Fitting a nanobody to the helices of a DUF4351 protein

How does a binder cover a helical surface that mixes exposed hydrophobic side chains with glycines and charges of both signs? It has to bury the greasy parts and follow the contours without stranding a charge away from water. That is the problem posed by our target, a DUF4351 domain-containing protein from Candidatus Accumulibacter.

The target sequence, possibly a single domain of the protein: MPYIASVERIGIEKGIQQGMQQWESALLERQLTRRFGPHSAETLARLQAATVEQLEQWAENILDATTLEEVFKDY

The starting nanobody, 116 residues long: QVQLQESGGGLVQPGGSLRLSCAASGDISRYRSLGWYRQSPGKQRELVATISRAGDTYHVYSVKGRFTISRENAKNAWYLQMNSLKPEDTGVYYCHASLSSKDHSWGQGTQVTVSS

In silico complex, binder last:
């Protein structure tokens, strides 16, 4: 690939990942509030700092979780 | 993996409206998220709006109150209603669909130009 095209593609991929992180963390926060009530500053910071991969895993975990701790379980 | 095709782009004056449509080749009801991104030349592709499987919507601040995402699972389609358009909304708009297992689909893009 041309070098210029590679740099542009990296910028496109970064914007996509940033957008996915923004919306997935906002959606998960809303779902957690609905199920478990208002959140600590620690929980909110955890959502804001999470990677897309973490958010995707936690979005699956919430389907079966019975406690907040179970949502954030690492695999 | 579904194939996606955008339509509804075009040239519009500031203050005008457009409705973008994304048609999918298959069932969209299982997708975790359906969305719209946009990109101006030399800029990052940026999120505009998403809608979850359950119908929860998210709109970025710059379009909140002006744009509305919606979906029709029965037609395998989702939409972006764009009102009060501004020159800074100019760009190529891409529809996006995401399954939970790193399976992402993109359309080829539709041009939206807001100019007097």
């Amino acid at each position: 690939m041309p070098y210029i095209a590679s740099v542009e593609r990296i910028g496109i991929e970064k914007g996509i990942q940033q957008g996915m992180q923004q919306w997935e963390s906002a959606l998960l926060e809303r779902q957690l509030t609905r199920r478990f009530g208002p959140h600590s500053a620690e929980t909110l910071a955890r959502l804001q700092a999470a990677t897309v991969e973490q958010l995707e895993q936690w979005a699956e975990n919430i389907l079966d979780a019975t406690t907040l701790e179970e949502v954030f379980k690492d695999y | 993996q579904v194939q996606l095709q955008e339509s509804g782009g075009g040239l519009v004056q500031p203050g005008g409206s457009l409705r973008l449509s994304c048609a999918a080749s298959g069932d969209i009801s299982r997708y975790r998220s359906l969305g719209w991104y946009r990109q101006s030349p030399g800029k990052q592709r940026e999120l505009v709006a998403t809608i979850s499987r359950a119908g929860d919507t998210y709109h970025v601040y710059s379009v909140k109150g002006r744009f509305t995402i919606s979906r029709e699972n029965a037609k395998n389609a989702w939409y972006l209603q764009m009102n009060s358009l501004k020159p800074e909304d100019t760009g190529v708009y891409y529809c996006h669909a995401s399954l939970s297992s790193k399976d992402h689909s993109w359309g080829q893009g539709t041009q939206v130009t807001v100019s007097s």

All structures and outcomes here are computed, and experiments might tell a different story. Numbering runs sequentially along each chain and follows no antibody scheme.

At the start, the binder's framework residues Q39, Q44, R45, L47 and W106 lie along the target from G11 to G19. Binder S33, T50 and Y58 gather around target W23. Binder D56 forms a salt bridge with target R30, as does binder R32 with target E56. Each design is made from, and compared with, the best so far, which we call the parent sequence.

1. We begin with S33->W + S52->V, and predicted binding is weaker. In the parent sequence, binder S33 in CDR1 rests against target W23, while binder S52 in CDR2 grazes target L27. The mutant cannot be placed reliably on the target, so crowding by the larger side chains is only a guess.

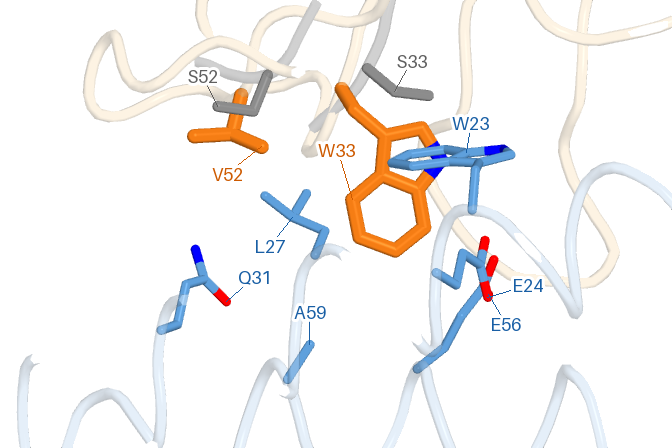
S33->W + S52->V near target W23 and L27, with old side chains in gray, new ones in orange and target residues in blue. These views use one predicted model apiece and draw its polar contacts as dashes; the text follows the consensus of the predictions, so the two can differ.

2. S101->W, alone in CDR3, is predicted to destabilize the complex. The serine has no persistent target contact to lose, and the tryptophan design has no dependable bound structure, so contacts do not explain this result.

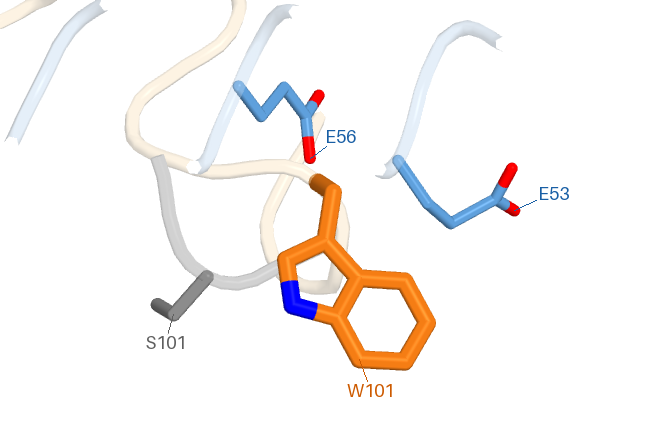
S101->W laid onto the parent's pose, beside target E53 and E56.

3. With S33->T + D56->H, the modelled interaction gets much weaker. Binder S33 sits against target W23, and binder D56 in CDR2 touches target L27 while pairing with target R30. The new arrangement is uncertain. Histidine lacks the negative charge for that salt bridge, a plausible cost, but the branched threonine may also contribute.

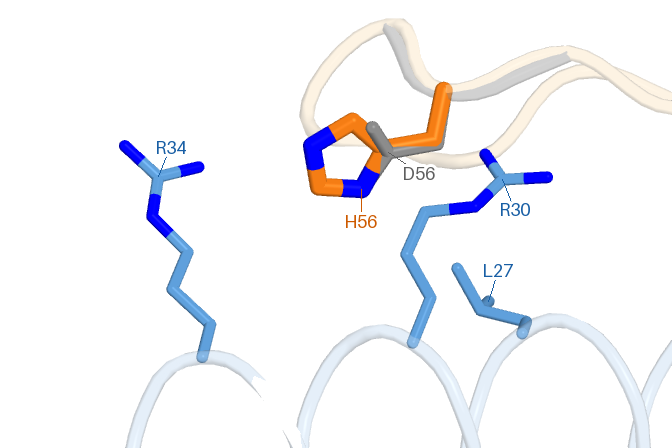
D56->H laid onto the parent's pose, with target L27, R30 and R34.

4. S33->F + H104->F is predicted to be severely damaging. Binder H104 in CDR3 has no stable partner at this stage, whereas binder S33 already meets target W23. A phenyl ring may not fit beside that indole, though without a trustworthy pose we cannot blame either mutation alone.

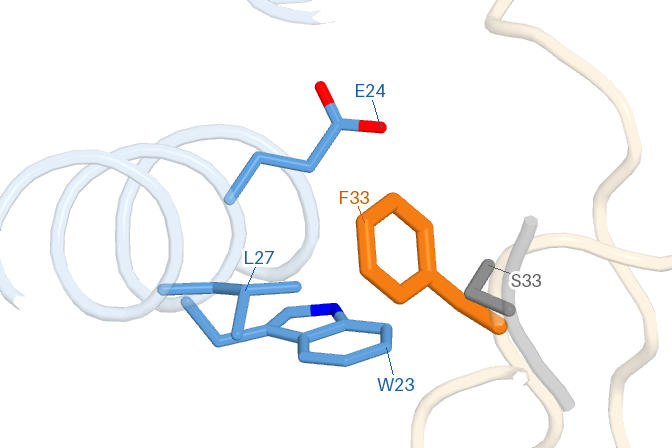
S33->F beside target W23, E24 and L27.

5. For R32->W + S52->G, predicted binding is weaker. Tryptophan removes the CDR1 charge that pairs with target E56, and glycine removes a side chain that brushes target L27. Losing the salt bridge or loosening CDR2 could each matter, but the new contacts are unresolved.

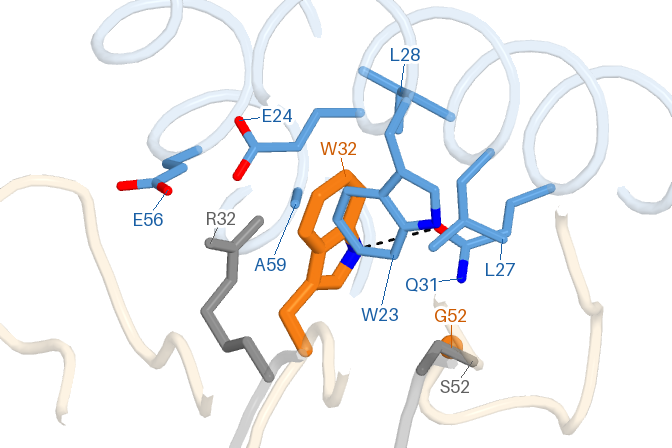
R32->W + S52->G, with target residues including W23, L27 and E56.

6. T50->M in CDR2 is predicted to stabilize the complex. Both side chains lie against target W23, but methionine is longer, more flexible and less polar, so it may mould itself better to the indole ring. In the binder's framework, Y37 also gains a hydrogen bond to the backbone of target I16. This design becomes the parent sequence.

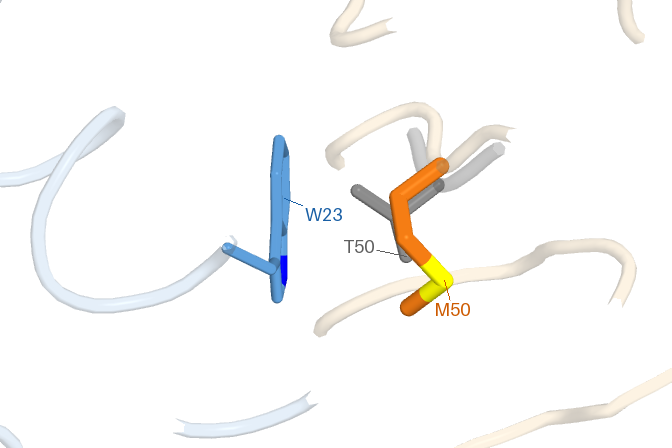
T50->M next to target W23.

7. Next is S33->N + S52->T, where predicted binding is far weaker. Both binder serines now touch target W23, and the mutant has no reliable placement. Even modest enlargement on both sides may be more than the space around that ring allows.

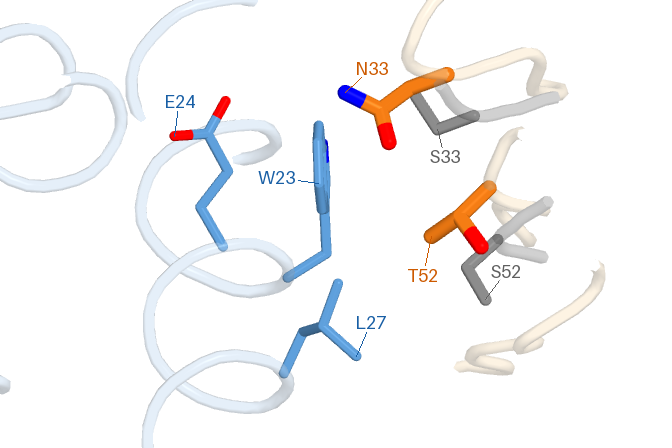
S33->N + S52->T near target W23, E24 and L27.

8. M50->W + S101->K is predicted to destabilize the complex greatly. In the parent sequence, binder M50 leans on target W23, and binder S101 now hydrogen-bonds to target E56. Lysine might seem a natural partner for glutamate, but no convincing complex emerges. The rigid bulk at binder position 50, the loss of the serine hydroxyl, or both could be responsible.

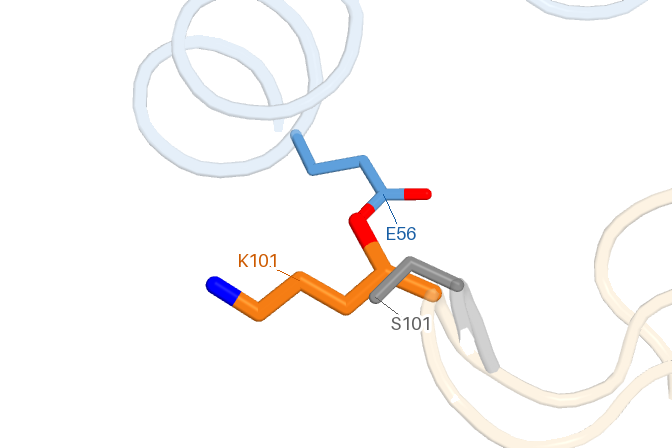
S101->K beside target E56.

9. Under M50->T + S52->D, the modelled interaction gets much weaker. The restored threonine still meets target W23, but binder residue 52 shifts from that ring to target L27. Binder Y37 loses its hydrogen bond, binder R45 leaves target I16, and binder D56 leaves target L27. Undoing the methionine probably costs something, and a carboxylate against leucine may add a penalty for shedding water.

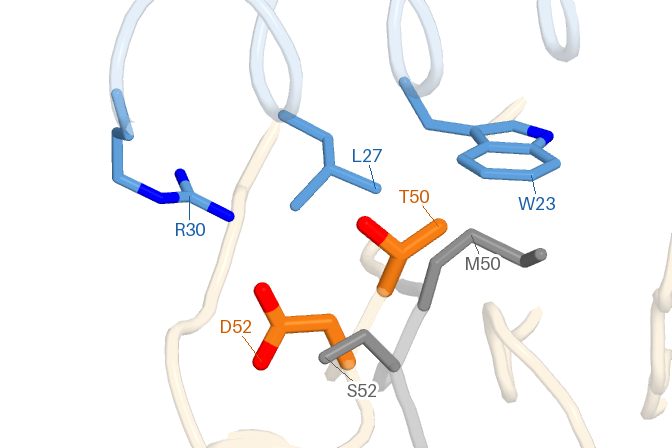
M50->T + S52->D, with target W23, L27 and R30.

10. The CDR3 pair S100->D + H104->Q is predicted to be advantageous. Binder position 100 goes from no lasting contact to a glancing one with target E56. Binder H104, by now resting on target M20, gives way to a glutamine that just reaches target I16. These faint contacts do not explain the gain, especially with one acid approaching another. Both mutations join M50 in the parent sequence.

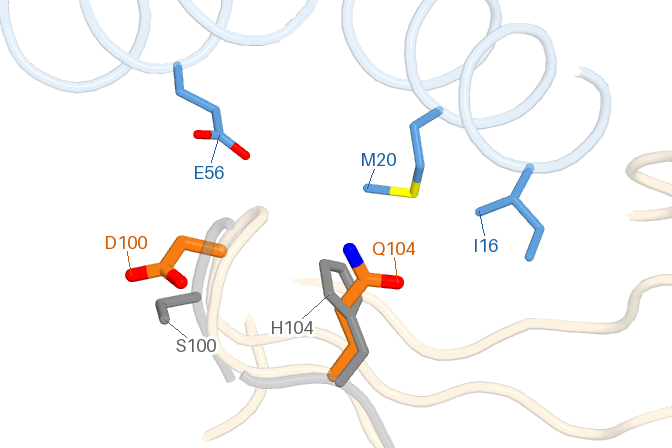
S100->D + H104->Q, with target I16, M20 and E56.

11. Predicted binding is weaker with S33->V + Y58->P. Valine keeps the contact with target W23, but where binder Y58 spans target Q22, W23 and A26, proline reaches only the alanine. Binder Y37 and Q39 also let go of target I16 and I12, respectively. New contacts, including binder M50 with target L27, apparently do not compensate. The missing aromatic ring is a likely cost, though it is not tested alone.

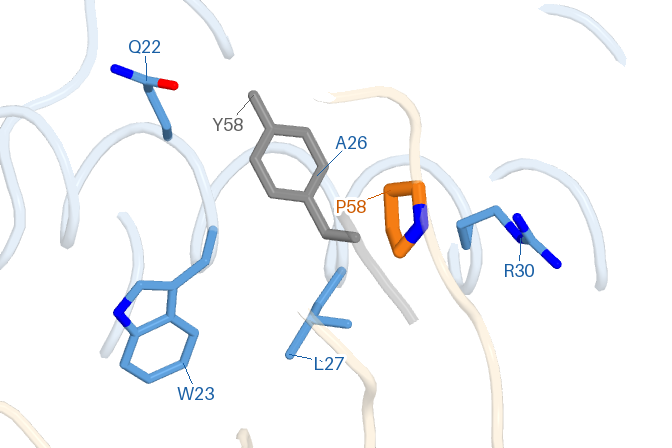
Y58->P, with target residues including Q22, W23 and A26.

12. S52->M + S101->N is predicted to be highly damaging. Binder S52 nestles against target W23 and L27, while binder S101 hydrogen-bonds to target E56 through both backbone and side chain. Methionine may overfill the first site and asparagine may disturb the second, but the mutant's pose is too uncertain to tell.

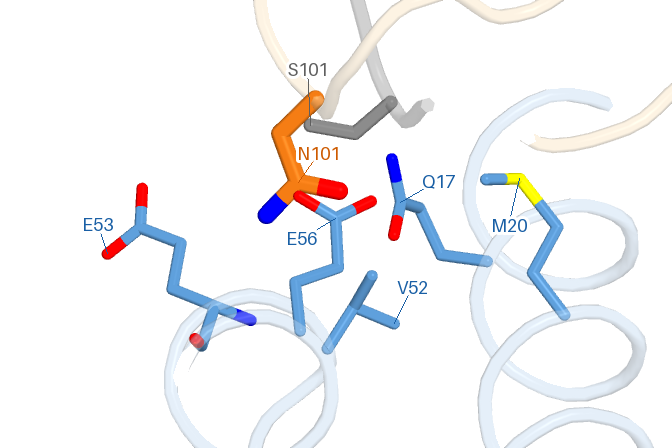
S101->N, with target residues including V52, E53 and E56.

13. D56->E + S101->W is predicted to be tolerated, with essentially no change. The binder's new glutamate preserves the aspartate's contact with target L27 and its salt bridges to target R30 and R34. Tryptophan keeps the backbone hydrogen bond to target E56 and trades the hydroxyl's bond for contact across target V52, E53 and E56. Binder Q104 also gains target M20. Gains and costs may cancel, and the parent sequence stays as it is.

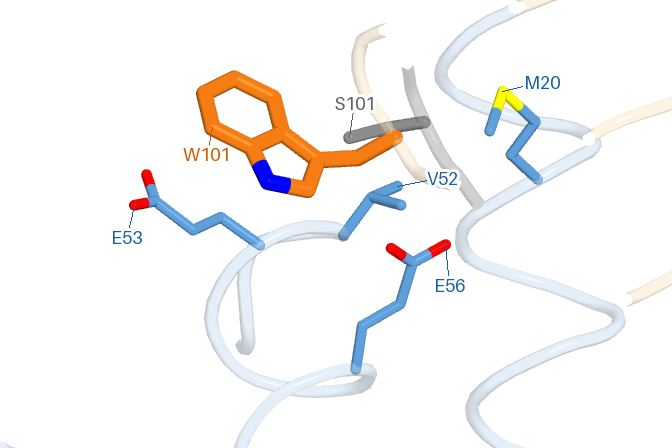
S101->W among target M20, V52, E53 and E56.

14. With S52->T alone, the modelled interaction gets weaker. Serine fits closely against target W23 and L27, whereas threonine only skims them. Binder L47 gains contact with target W23, but binder Y37 loses its hydrogen bond to target I16. We can infer a tight site, where one extra methyl group may shift how the nanobody sits.

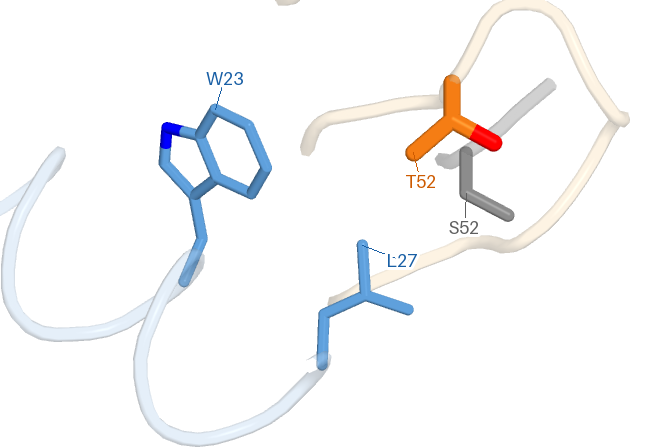
S52->T beside target W23 and L27.

15. For S52->D + S98->R, predicted binding is far weaker. Binder S98 in CDR3 hardly reaches target M20, while arginine lies against it and forms salt bridges with target E24 and E56. Yet binder D52 loses target W23 and only grazes target L27. The Y37 hydrogen bond and the S101 backbone hydrogen bond also vanish from the binder. New salt bridges, it seems, need not make up for disruption elsewhere.

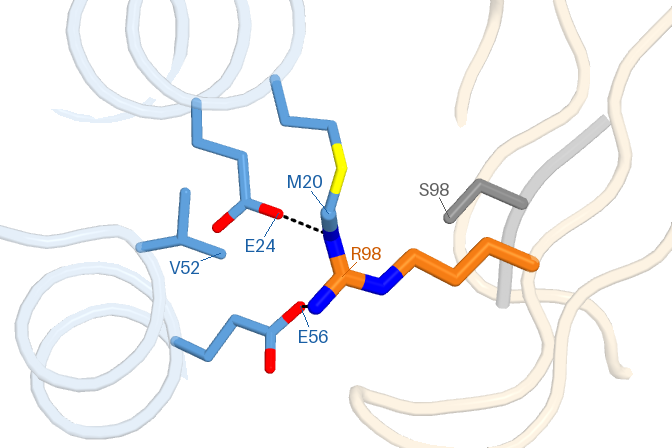
S98->R, with target M20, E24, V52 and E56.

16. I51->Y in CDR2 is predicted to be damaging. Isoleucine makes only marginal contact with target W23, and tyrosine makes none that persists. So small a loss explains little, and the cost may lie in how the loop is supported within the nanobody.

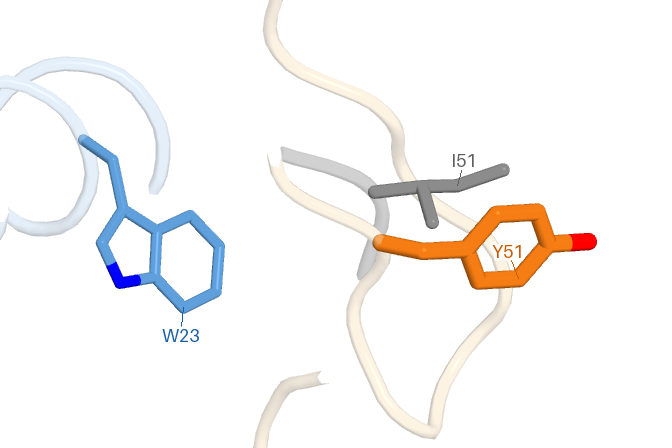
I51->Y near target W23.

17. S52->M + Y58->R is predicted to destabilize the complex severely. Both original residues border target W23, with the serine also touching target L27 and the tyrosine target Q22 and A26. No reliable pose remains. Adding bulk on one side while swapping an aromatic ring for a charge on the other plausibly spoils the fit.

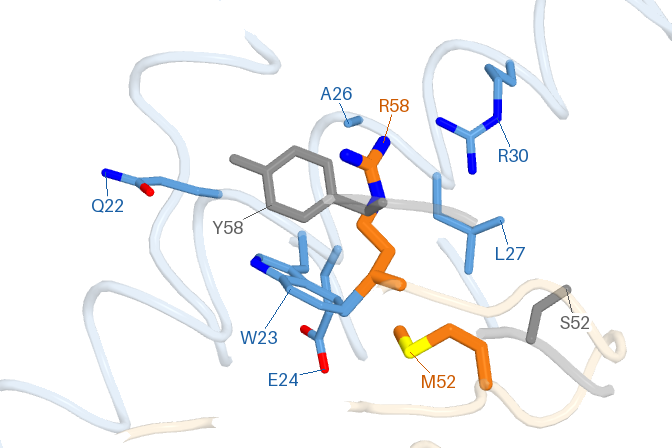
S52->M + Y58->R, with target residues including Q22, W23, A26 and L27.

18. With S33->G + S101->W, predicted binding is stronger. Glycine only brushes target W23, and binder S52 loses its close contact with that ring as binder L47 gains one. Tryptophan gives up the serine's side-chain hydrogen bond but covers target V52, E53 and E56, keeping the backbone bond. Binder R32 also settles against target E56. Since S101->W is unfavorable in design 2 and part of a neutral pair in design 13, its value seems to depend on context. Glycine may give the interface room to adjust, though it is never tested alone. Both mutations are kept.

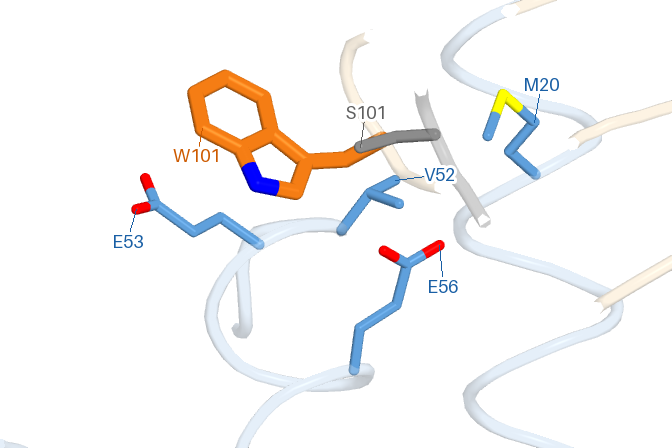
S101->W, shown with target M20, V52, E53 and E56.

Design 18 is the best overall. It carries S33->G + T50->M + S100->D + S101->W + H104->Q, its interface is modelled with confidence, and its predicted binding is far stronger than that of the starting nanobody.

The final sequence: QVQLQESGGGLVQPGGSLRLSCAASGDISRYRGLGWYRQSPGKQRELVAMISRAGDTYHVYSVKGRFTISRENAKNAWYLQMNSLKPEDTGVYYCHASLDWKDQSWGQGTQVTVSS

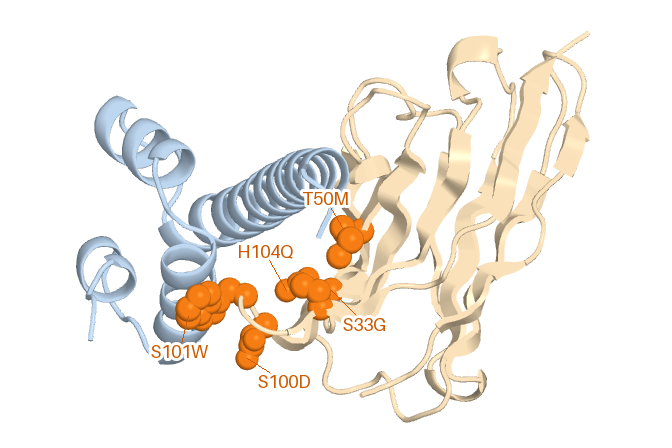
The final complex, with the target in pale blue, the binder in pale orange and side chains that differ from the start as orange spheres.

So what does this target want from a binder? The predictions favor a close but uncrowded fit around target W23, with a flexible hydrophobic methionine at binder position 50, flanked by binder L47 and the aromatic Y58. They favor small residues nearby: glycine or serine at binder position 33, and serine at 52. Every larger residue tried at 33 belongs to a design with weaker predicted binding, though always alongside another mutation. Every replacement at 52, even glycine, does too, with only threonine tested alone.

The binder's framework carries much of the remaining interface. Its Y37 hydrogen-bonds to the backbone of target I16 and M20, while its Q44, R45 and W106 cover the stretch around target I12, G15 and I16. Near target E56 and E60, the favored design keeps the positive charge of binder R32. It also holds a backbone hydrogen bond from binder position 101, where tryptophan can add a broad contact in a suitable background. Binder D100 and Q104 are favored as a pair, for unclear reasons. Near target L27 and R30, the predictions favor the backbone hydrogen bond of binder T57 and an acid at binder position 56, although its earlier salt bridges are not evident in the final interface.

The predictions argue against crowding target W23, placing a carboxylate at binder position 52, putting a large aromatic ring at binder position 50 or 51, and giving up binder Y58. Extra contacts appear worthwhile only when the rest of the nanobody stays well seated on the helices.